# Replacements in a nanobody against a Tistrella antitoxin domain

The starting design was a 125-residue nanobody (VHH), and modelling could not settle where it sat on its target. That target was a Tistrella protein containing an antitoxin Xre/MbcA/ParS-like toxin-binding domain, and the sequence used may be just one domain of it.

Target sequence: MEPTAHVRIRHSGRILARAAEVFGSREGAERWLQTPSPALDRHRPIDLLRTRRGRTLVETLLARLDYGVYV

Starting design: QVQLQESGGGLVQPGGSLRLSCAASGFPIDIYALGWFRQAPGKEREFVAASGPPRGRTNYADSVKGRFTISTDNAKNTVYLQMNSLNSGDTAVYYCAAGDLGSFYTSIPKGYEYWGQGTQVTVSS

The predicted pose of the binder on its target:
């Protein structure tokens, strides 16, 4: 888990920037990344970033929130 | 532990105004959908207003649009409902609610996870 921290940090940086655009602040984005989300089966977004599929799920959720498309 | 606590309810004359407050603790409000619902005697709890990311967007029930305003103060971790031009149809217990970000797109109580205790608003002639 920790052995992939630098990869998670690099991808977290891009996703953090995207989240900051959605939430209007870096602080809000960082809180969101660490908060379990029902839209992600109560996983923390940051914990999903270690896999390509997890990153895609998080990025897709952020895009849906940004454009206001939610089913 | 997550808590929502409403205040500011009371008795008001038709045409008057009230401002409801909802202080949140145990979570930061800036990453959640925040809503106000109300329940009149003998009726189901109904949607009033919601706020949430991105960019603090808002949504209102048609019956209150133009008269009520939802707002937030992130520094105080508090959400507000400013109610103007009140009429007897606005008499109800008002509830503050918080939910996952998807809750913003729904107008039903089921979509919200956390609830306050409610505050009574009574509009009497």
């Amino acid at each position: 888990m920790e052995p992939t921290a630098h990869v998670r940090i690099r991808h977290s940086g891009r996703i953090l920037a995207r989240a900051a655009e959605v939430f209007g602040s870096r602080e809000g984005a960082e809180r969101w990344l660490q908060t379990p989300s029902p839209a992600l089966d109560r996983h923390r977004p940051i914990d999903l970033l270690r896999t390509r599929r997890g990153r895609t799920l998080v990025e897709t959720l952020l895009a849906r929130l940004d454009y206001g498309v939610y089913v | 532990q997550v808590q929502l606590q409403e205040s500011g309810g009371g008795l008001v004359q038709p045409g008057g105004s009230l401002r409801l407050s909802c202080a949140a603790s145990g979570f930061p409000i800036d990453i959640y959908a925040l809503g106000w619902f109300r329940q009149a005697p003998g009726k189901e709890r109904e949607f009033v207003a919601a706020s949430g990311p991105p960019r603090g967007r808002t949504n209102y029930a048609d019956s209150v649009k133009g008269r009520f305003t939802i707002s937030t103060d992130n520094a105080k971790n508090t959400v507000y409902l400013q109610m103007n031009s009140l009429n007897s149809g606005d008499t109800a217990v008002y509830y503050c609610a918080a939910g996952d970000l998807g809750s913003f797109y729904t107008s039903i109580p089921k979509g919200y996870e956390y609830w306050g205790q409610g505050t009574q608003v009574t509009v009497s002639s």

Nothing was measured experimentally; all structures and binding effects are computational predictions. Residues are numbered sequentially along each chain, without an antibody numbering scheme. Each round made replacements in the parent sequence, the best design up to that point.

## The binder's loops and the target's C-terminal stretch

In round 1, the predicted change in binding for Y32R+G102L, in CDR1 and CDR3, was an increase. A defined pose appeared, with binder L102 lying against target L61, R64 and L65, while binder R32 found no lasting partner. Leucine plausibly supplied a hydrophobic anchor that glycine could not, though neither replacement was tested alone. Both were carried forward.

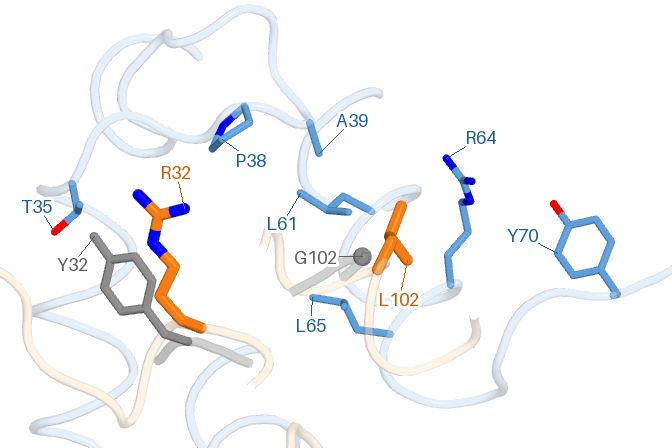
Y32R+G102L near target P38, L61, R64 and L65, with old side chains in gray, new ones in orange and target residues in blue. These views use one predicted model apiece and draw its polar contacts as dashes; the description keeps to bonds found in a majority of the models.

Once D100K+Y105H was made in CDR3 in round 2, the modelled interaction was undermined. Binder D100 had rested on target P38, and binder Y105 had lain against target L65 and G68, hydrogen bonding to the L65 backbone. The variant could not be placed reliably. Either the charge reversal or the smaller, more polar ring may have been responsible, and the parent sequence stayed.

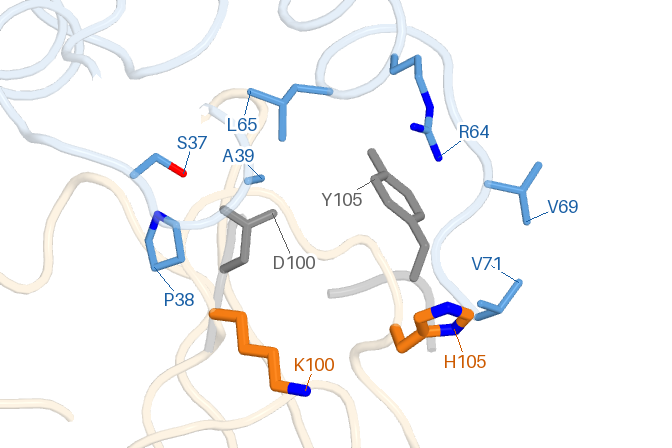
D100K+Y105H near target P38, L65 and V69.

In round 3, predicted binding with G52V, in CDR2, improved greatly. Neither glycine nor valine touched the target consistently. Nearby, however, binder P54 came onto target F23 and binder R57 hydrogen bonded to the target L65 backbone, while binder Y105 stopped packing against L65. Valine allows fewer backbone conformations than glycine, so it may have held CDR2 in a useful shape. G52V was kept.

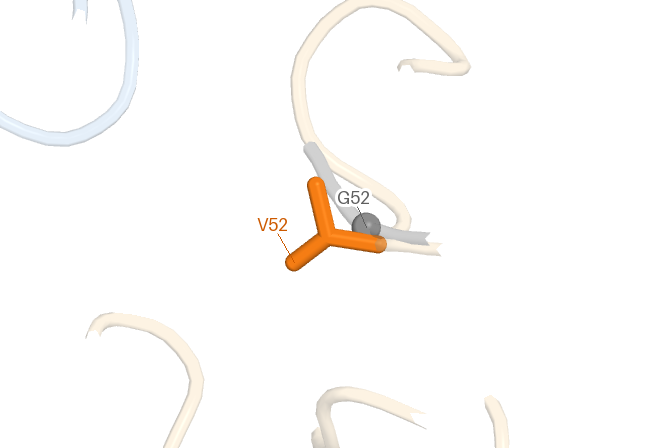
G52V, with no target residue close enough to be drawn.

For the binder carrying P54Q+Y105L (CDR2 and CDR3) in round 4, the computed association was strongly disfavored relative to the parent sequence. Binder P54 had covered target V22, F23 and L65, and binder Y105 had lain along target G68, V69 and Y70. No dependable pose remained. A flexible, polar glutamine seems a poor match for that hydrophobic patch, although the loss of tyrosine could also have contributed.

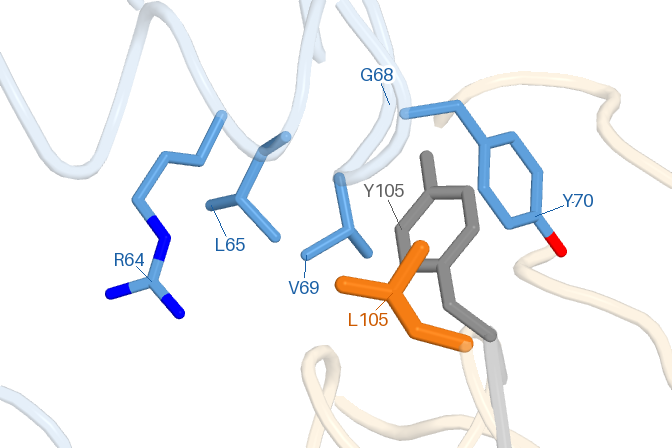
Y105L near target G68, V69 and Y70, with the variant laid onto the earlier design's pose.

In round 5, the P28H+R57W variant (CDR1 and CDR2) was predicted to lose much of its binding strength against the parent sequence. Binder P28 had rested against target R31, and binder R57 had hydrogen bonded to the backbone of target L65 and D66. The variant's position was uncertain. Arginine can reach several backbone carbonyls near a helix end, which tryptophan could hardly reproduce, but the histidine may have shared the blame.

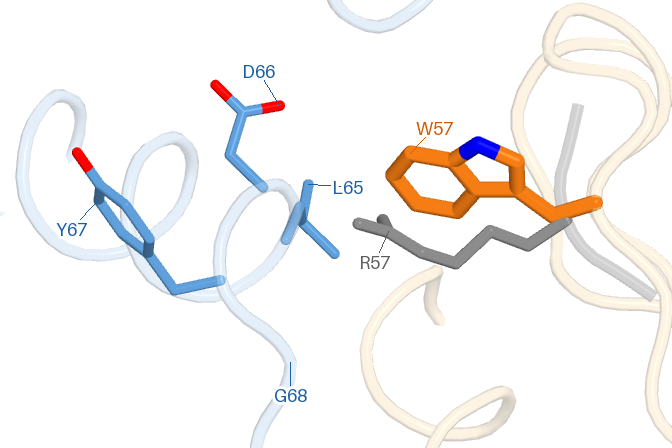
R57W near target L65, D66, Y67 and G68.

Round 6 evaluated P53Q+Y105G, in CDR2 and CDR3, which helped predicted binding. Binder P53 had packed against target F23, whereas Q53 only grazed V22 and F23. Binder G105 gave up tyrosine's packing along target G68 to Y70 and merely brushed Y70 and V71.

The gains lay elsewhere: binder R55 reached target D66, and binder R57 both packed against and hydrogen bonded to target Y70, although binder P54 and L102 lost contact with target L65. Removing the bulky ring may have made room around Y70, but the glutamine's share was not separated. The pair entered the parent sequence.

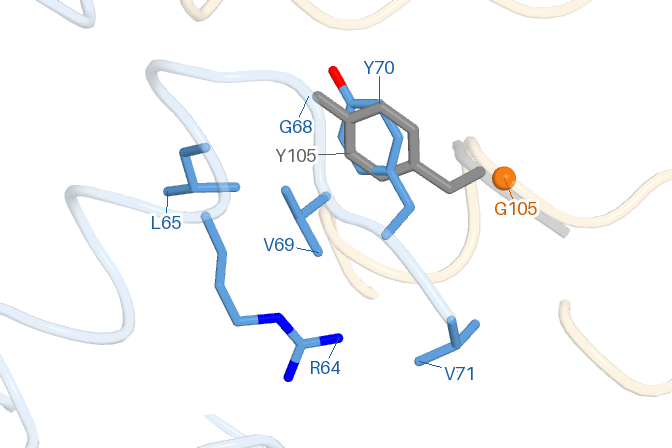
Y105G near target G68, V69, Y70 and V71.

## CDR3, binder position 33 and the surface around target Y70

In round 7, the computed effect of L102V+G105N, both in CDR3, was a large decrease in binding. Binder L102 had nestled among target L61, R64, Y70 and V71, with a backbone-to-backbone hydrogen bond to V71, while binder G105 had hardly touched the target. The pose became unresolved. The shorter valine may have underfilled the site, or asparagine may have crowded the loop.

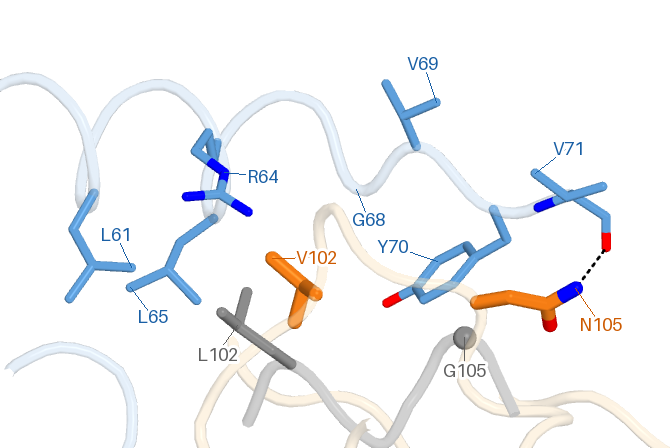
L102V+G105N near target L61, R64, Y70 and V71.

With A33L made in CDR1 in round 8, the predicted interaction was severely undermined. Neither side chain held a contact with the target, yet the interface shifted. Binder V52 met target Y70, binder D100 hydrogen bonded to target S37, and binder L102 touched target A39. Meanwhile, binder R55 lost its backbone hydrogen bond with target V22, and binder R57 let go of Y70. The extra bulk probably displaced neighboring loops, and the new contacts did not appear to compensate.

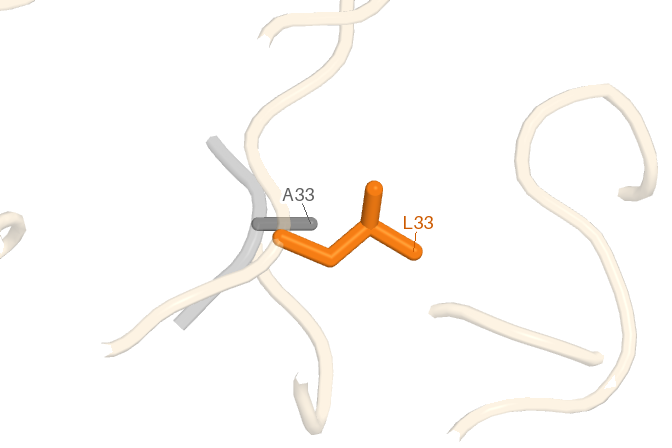
A33L, with no target residue near enough to be shown.

In round 9, modelled binding with L101I+F104D, in CDR3, worsened sharply. Binder L101 had packed against target F23 and L65, and binder F104 against target Y70. The variant had no trustworthy placement. Isoleucine branches closer to the backbone than leucine, and aspartate put a charge where aromatic side chains had met, so either could have spoiled the fit.

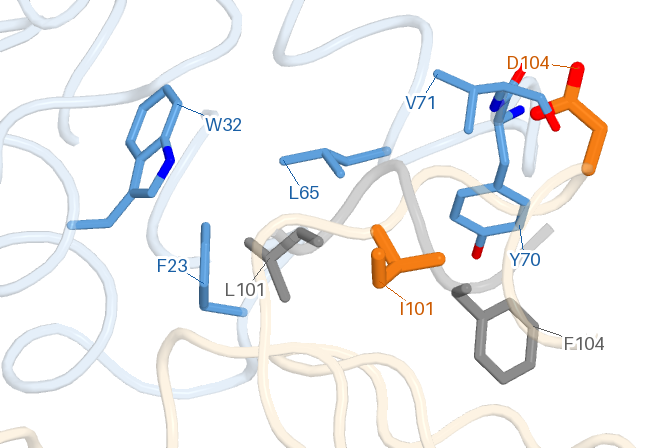
L101I+F104D near target F23, L65 and Y70, with the variant overlaid on the earlier design's pose.

For the binder carrying F104M alone in round 10, the predicted association was heavily disfavored relative to the parent sequence. The contact between this CDR3 phenylalanine and target Y70 gave way to an uncertain pose. Methionine is also hydrophobic, which suggests that the flat, rigid ring itself mattered. That reading also fits the aspartate of round 9.

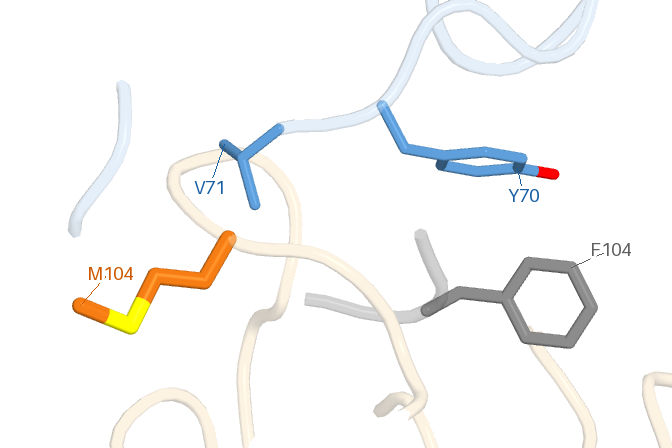
F104M near target Y70 and V71, with the variant laid onto the earlier design's pose.

In round 11, the A33L+T106S variant (CDR1 and CDR3) lost a great deal of computed binding strength against the parent sequence. Binder A33 had made no regular contact and binder T106 had only skimmed target V71, yet the variant could not be positioned with confidence. A33L had been damaging alone, so it was the likelier cause; the serine's effect remained unknown.

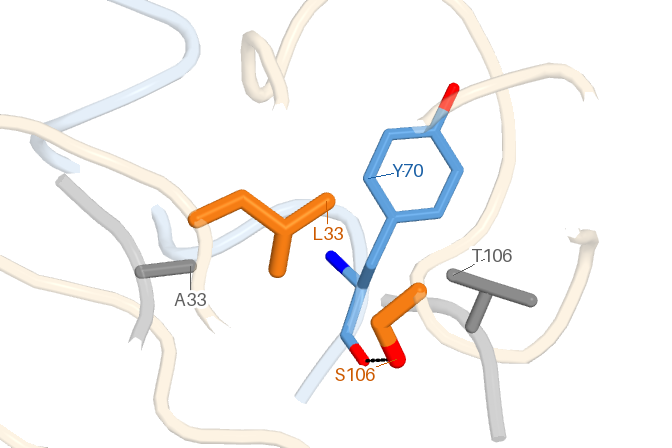
A33L+T106S, with target Y70 drawn.

Round 12 evaluated S103N+G105S, in CDR3, which hurt predicted binding. Both positions stayed at the fringe: binder 103 moved its light touch from target V71 to Y70, and binder 105 kept only a graze of V71. Binder V52 and the L101 backbone gained contacts with target Y70, and binder R57 traded its Y70 hydrogen bond for one to the target G68 backbone. Binder L102 lost Y70, and binder R55 lost its backbone bond with target V22. Small additions of bulk seemed enough to rearrange the main contacts.

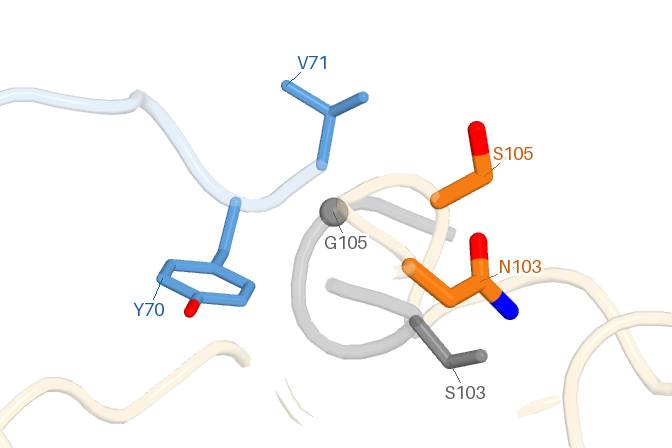
S103N+G105S near target Y70 and V71.

## The target's R31 to R42 stretch and the interface edges

In round 13, the predicted change in binding for D100N, in CDR3, was a large decrease. Binder D100 had packed against target P38, and with asparagine no clear pose was found. The two side chains are nearly the same size, so the negative charge probably mattered, consistent with the lysine of round 2. Packing against proline does not explain such a need.

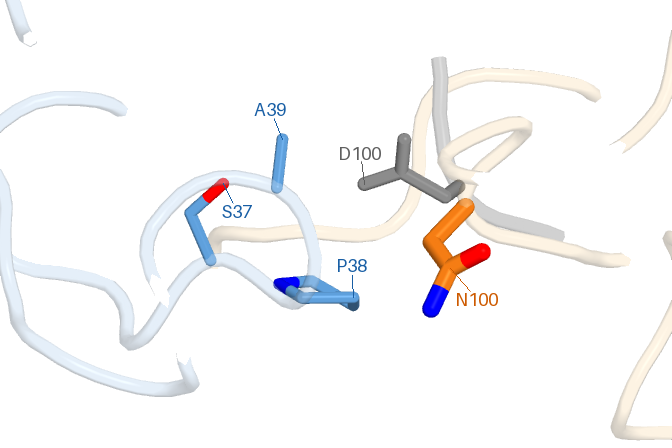
D100N near target S37, P38 and A39, with the variant overlaid on the earlier design's pose.

Once I31V+I108S was made in CDR1 and CDR3 in round 14, the modelled interaction was strengthened. Binder V31 kept isoleucine's contacts with target R31, W32 and T35, and position 108 had no persistent partner before or after. Binder D30 now packed against target R31, while binder R32 rested on target P38 and hydrogen bonded to the P36 backbone. The smaller valine may have let CDR1 settle closer, though an indirect effect of serine was possible. Both were carried forward.

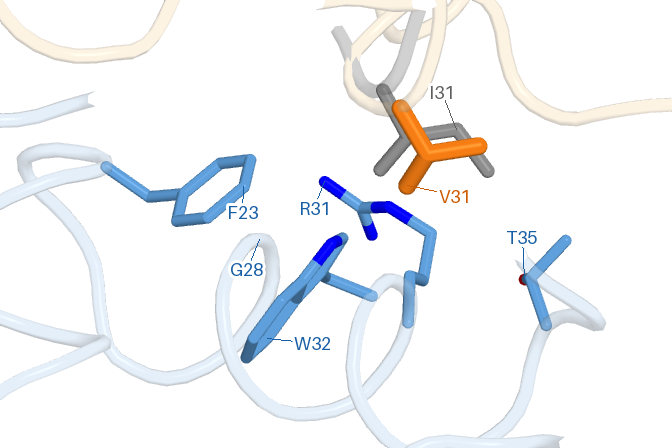
I31V near target R31, W32 and T35.

In round 15, predicted binding with R32I+P54W, in CDR1 and CDR2, worsened greatly. Binder R32 had engaged target P36 and P38 despite lying near the like charge of target R42, and binder P54 had sat against target F23 and L65. The variant lacked a reliable pose. Isoleucine removed that possible repulsion but has no side-chain hydrogen bond donor, and tryptophan may have been too large for proline's place.

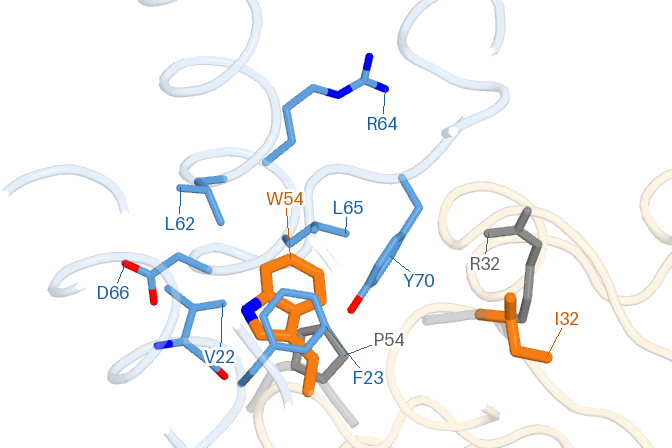
R32I+P54W, with target V22, F23 and L65 among the residues drawn and the variant laid onto the earlier design's pose.

For the binder carrying S103Y+G105L in CDR3 in round 16, the computed association was disfavored relative to the parent sequence. Glancing contacts became real packing, binder Y103 against target V71 and binder L105 against target Y70. However, binder L102 lost Y70, and binder R55 lost its packing and salt bridge with target E21. The larger side chains apparently gained their contacts at the expense of more valuable ones.

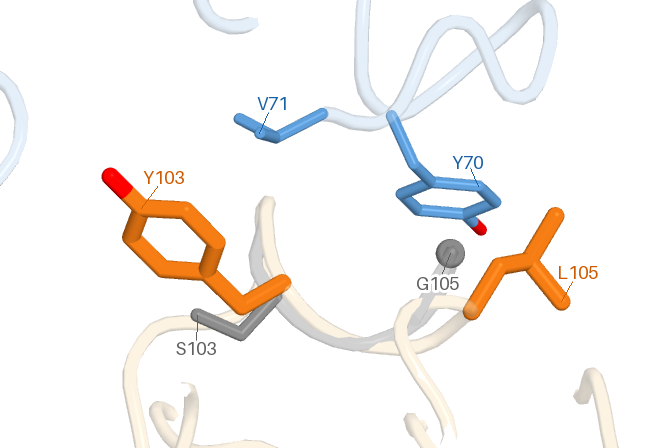
S103Y+G105L near target Y70 and V71.

In round 17, the D30M variant, in CDR1, was predicted to keep about the binding strength of the parent sequence. Binder D30 had packed against target R31 and formed a salt bridge with it. Methionine instead lay along target E27, G28 and R31, and binder R32 came off target P38. Broader packing may have offset those losses. D30M was not adopted.

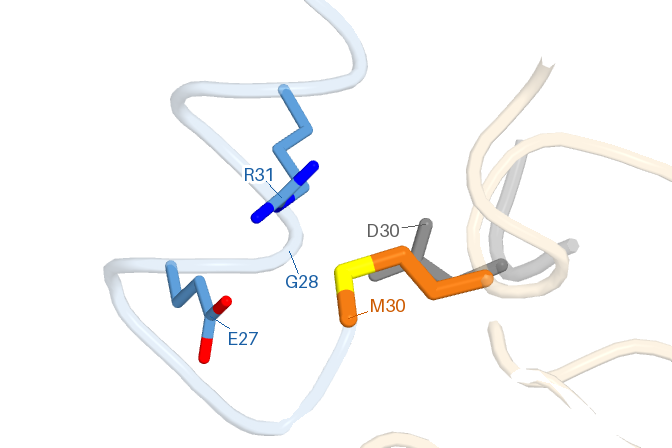
D30M near target E27, G28 and R31.

Round 18 evaluated R55S, in CDR2, which badly hurt predicted binding. Binder R55 had packed against and formed salt bridges with target E21 and D66, while its backbone hydrogen bonded to that of target V22. With serine, the pose was no longer well defined. Serine has neither the reach nor the charge to span those acidic residues, which probably explains the loss.

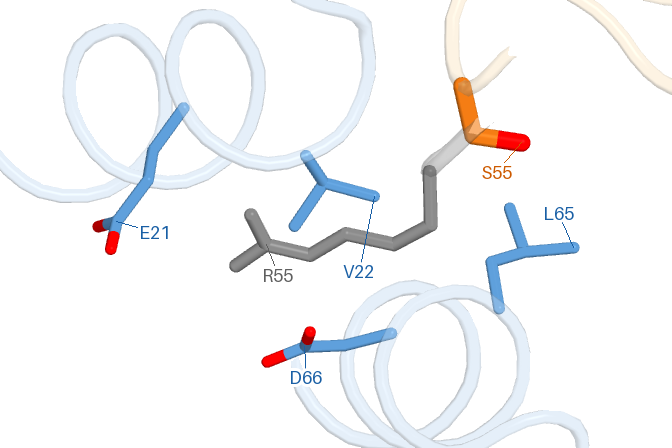
R55S near target E21, V22 and D66, with the variant overlaid on the earlier design's pose.

## The complex and the target's preferences

The best design came from round 14 and carried I31V+Y32R+G52V+P53Q+G102L+Y105G+I108S. Its predicted binding was far better than that of the start, and its interface was modelled with confidence.

Final design: QVQLQESGGGLVQPGGSLRLSCAASGFPIDVRALGWFRQAPGKEREFVAASVQPRGRTNYADSVKGRFTISTDNAKNTVYLQMNSLNSGDTAVYYCAAGDLLSFGTSSPKGYEYWGQGTQVTVSS

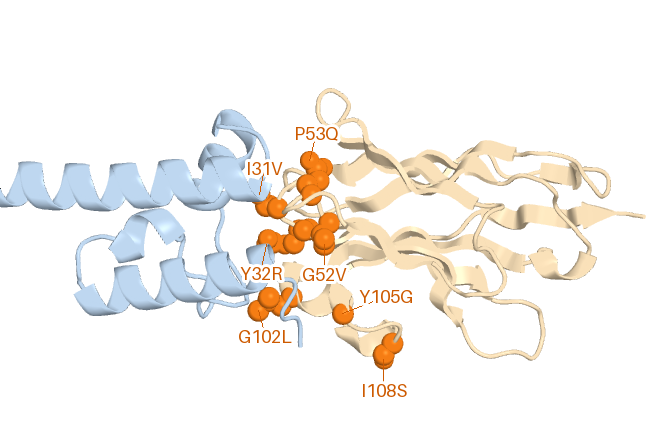
The whole final complex, with the target in pale blue, the binder in pale orange and side chains that differ from the start as orange spheres.

The predictions favored a hydrophobic center, with binder P54 and L101 on target F23 and L65, binder L102 among target L61, R64, Y70 and V71, and an aromatic ring at binder 104 against Y70. Beside it, they favored long, positive side chains: binder R55 between target E21 and D66, and binder R57 bonding to target Y70 and the L65 and D66 backbone. Toward the edge, binder V31 lay on target R31, W32 and T35, binder R32 and D100 met target P38, and binder E113 formed a salt bridge with target R42. Binder 30 accepted aspartate or methionine.

Single replacements gave the firmest support, favoring valine at binder 52, a small residue at 33, arginine at 55, aspartate at 100 and phenylalanine at 104. The other tested preferences rested on paired replacements. The predictions argued against enlarging binder 33, removing the charge at 55 or 100, or giving up the ring at 104 and, less certainly, against replacing P54 or adding bulk at 103 and 105.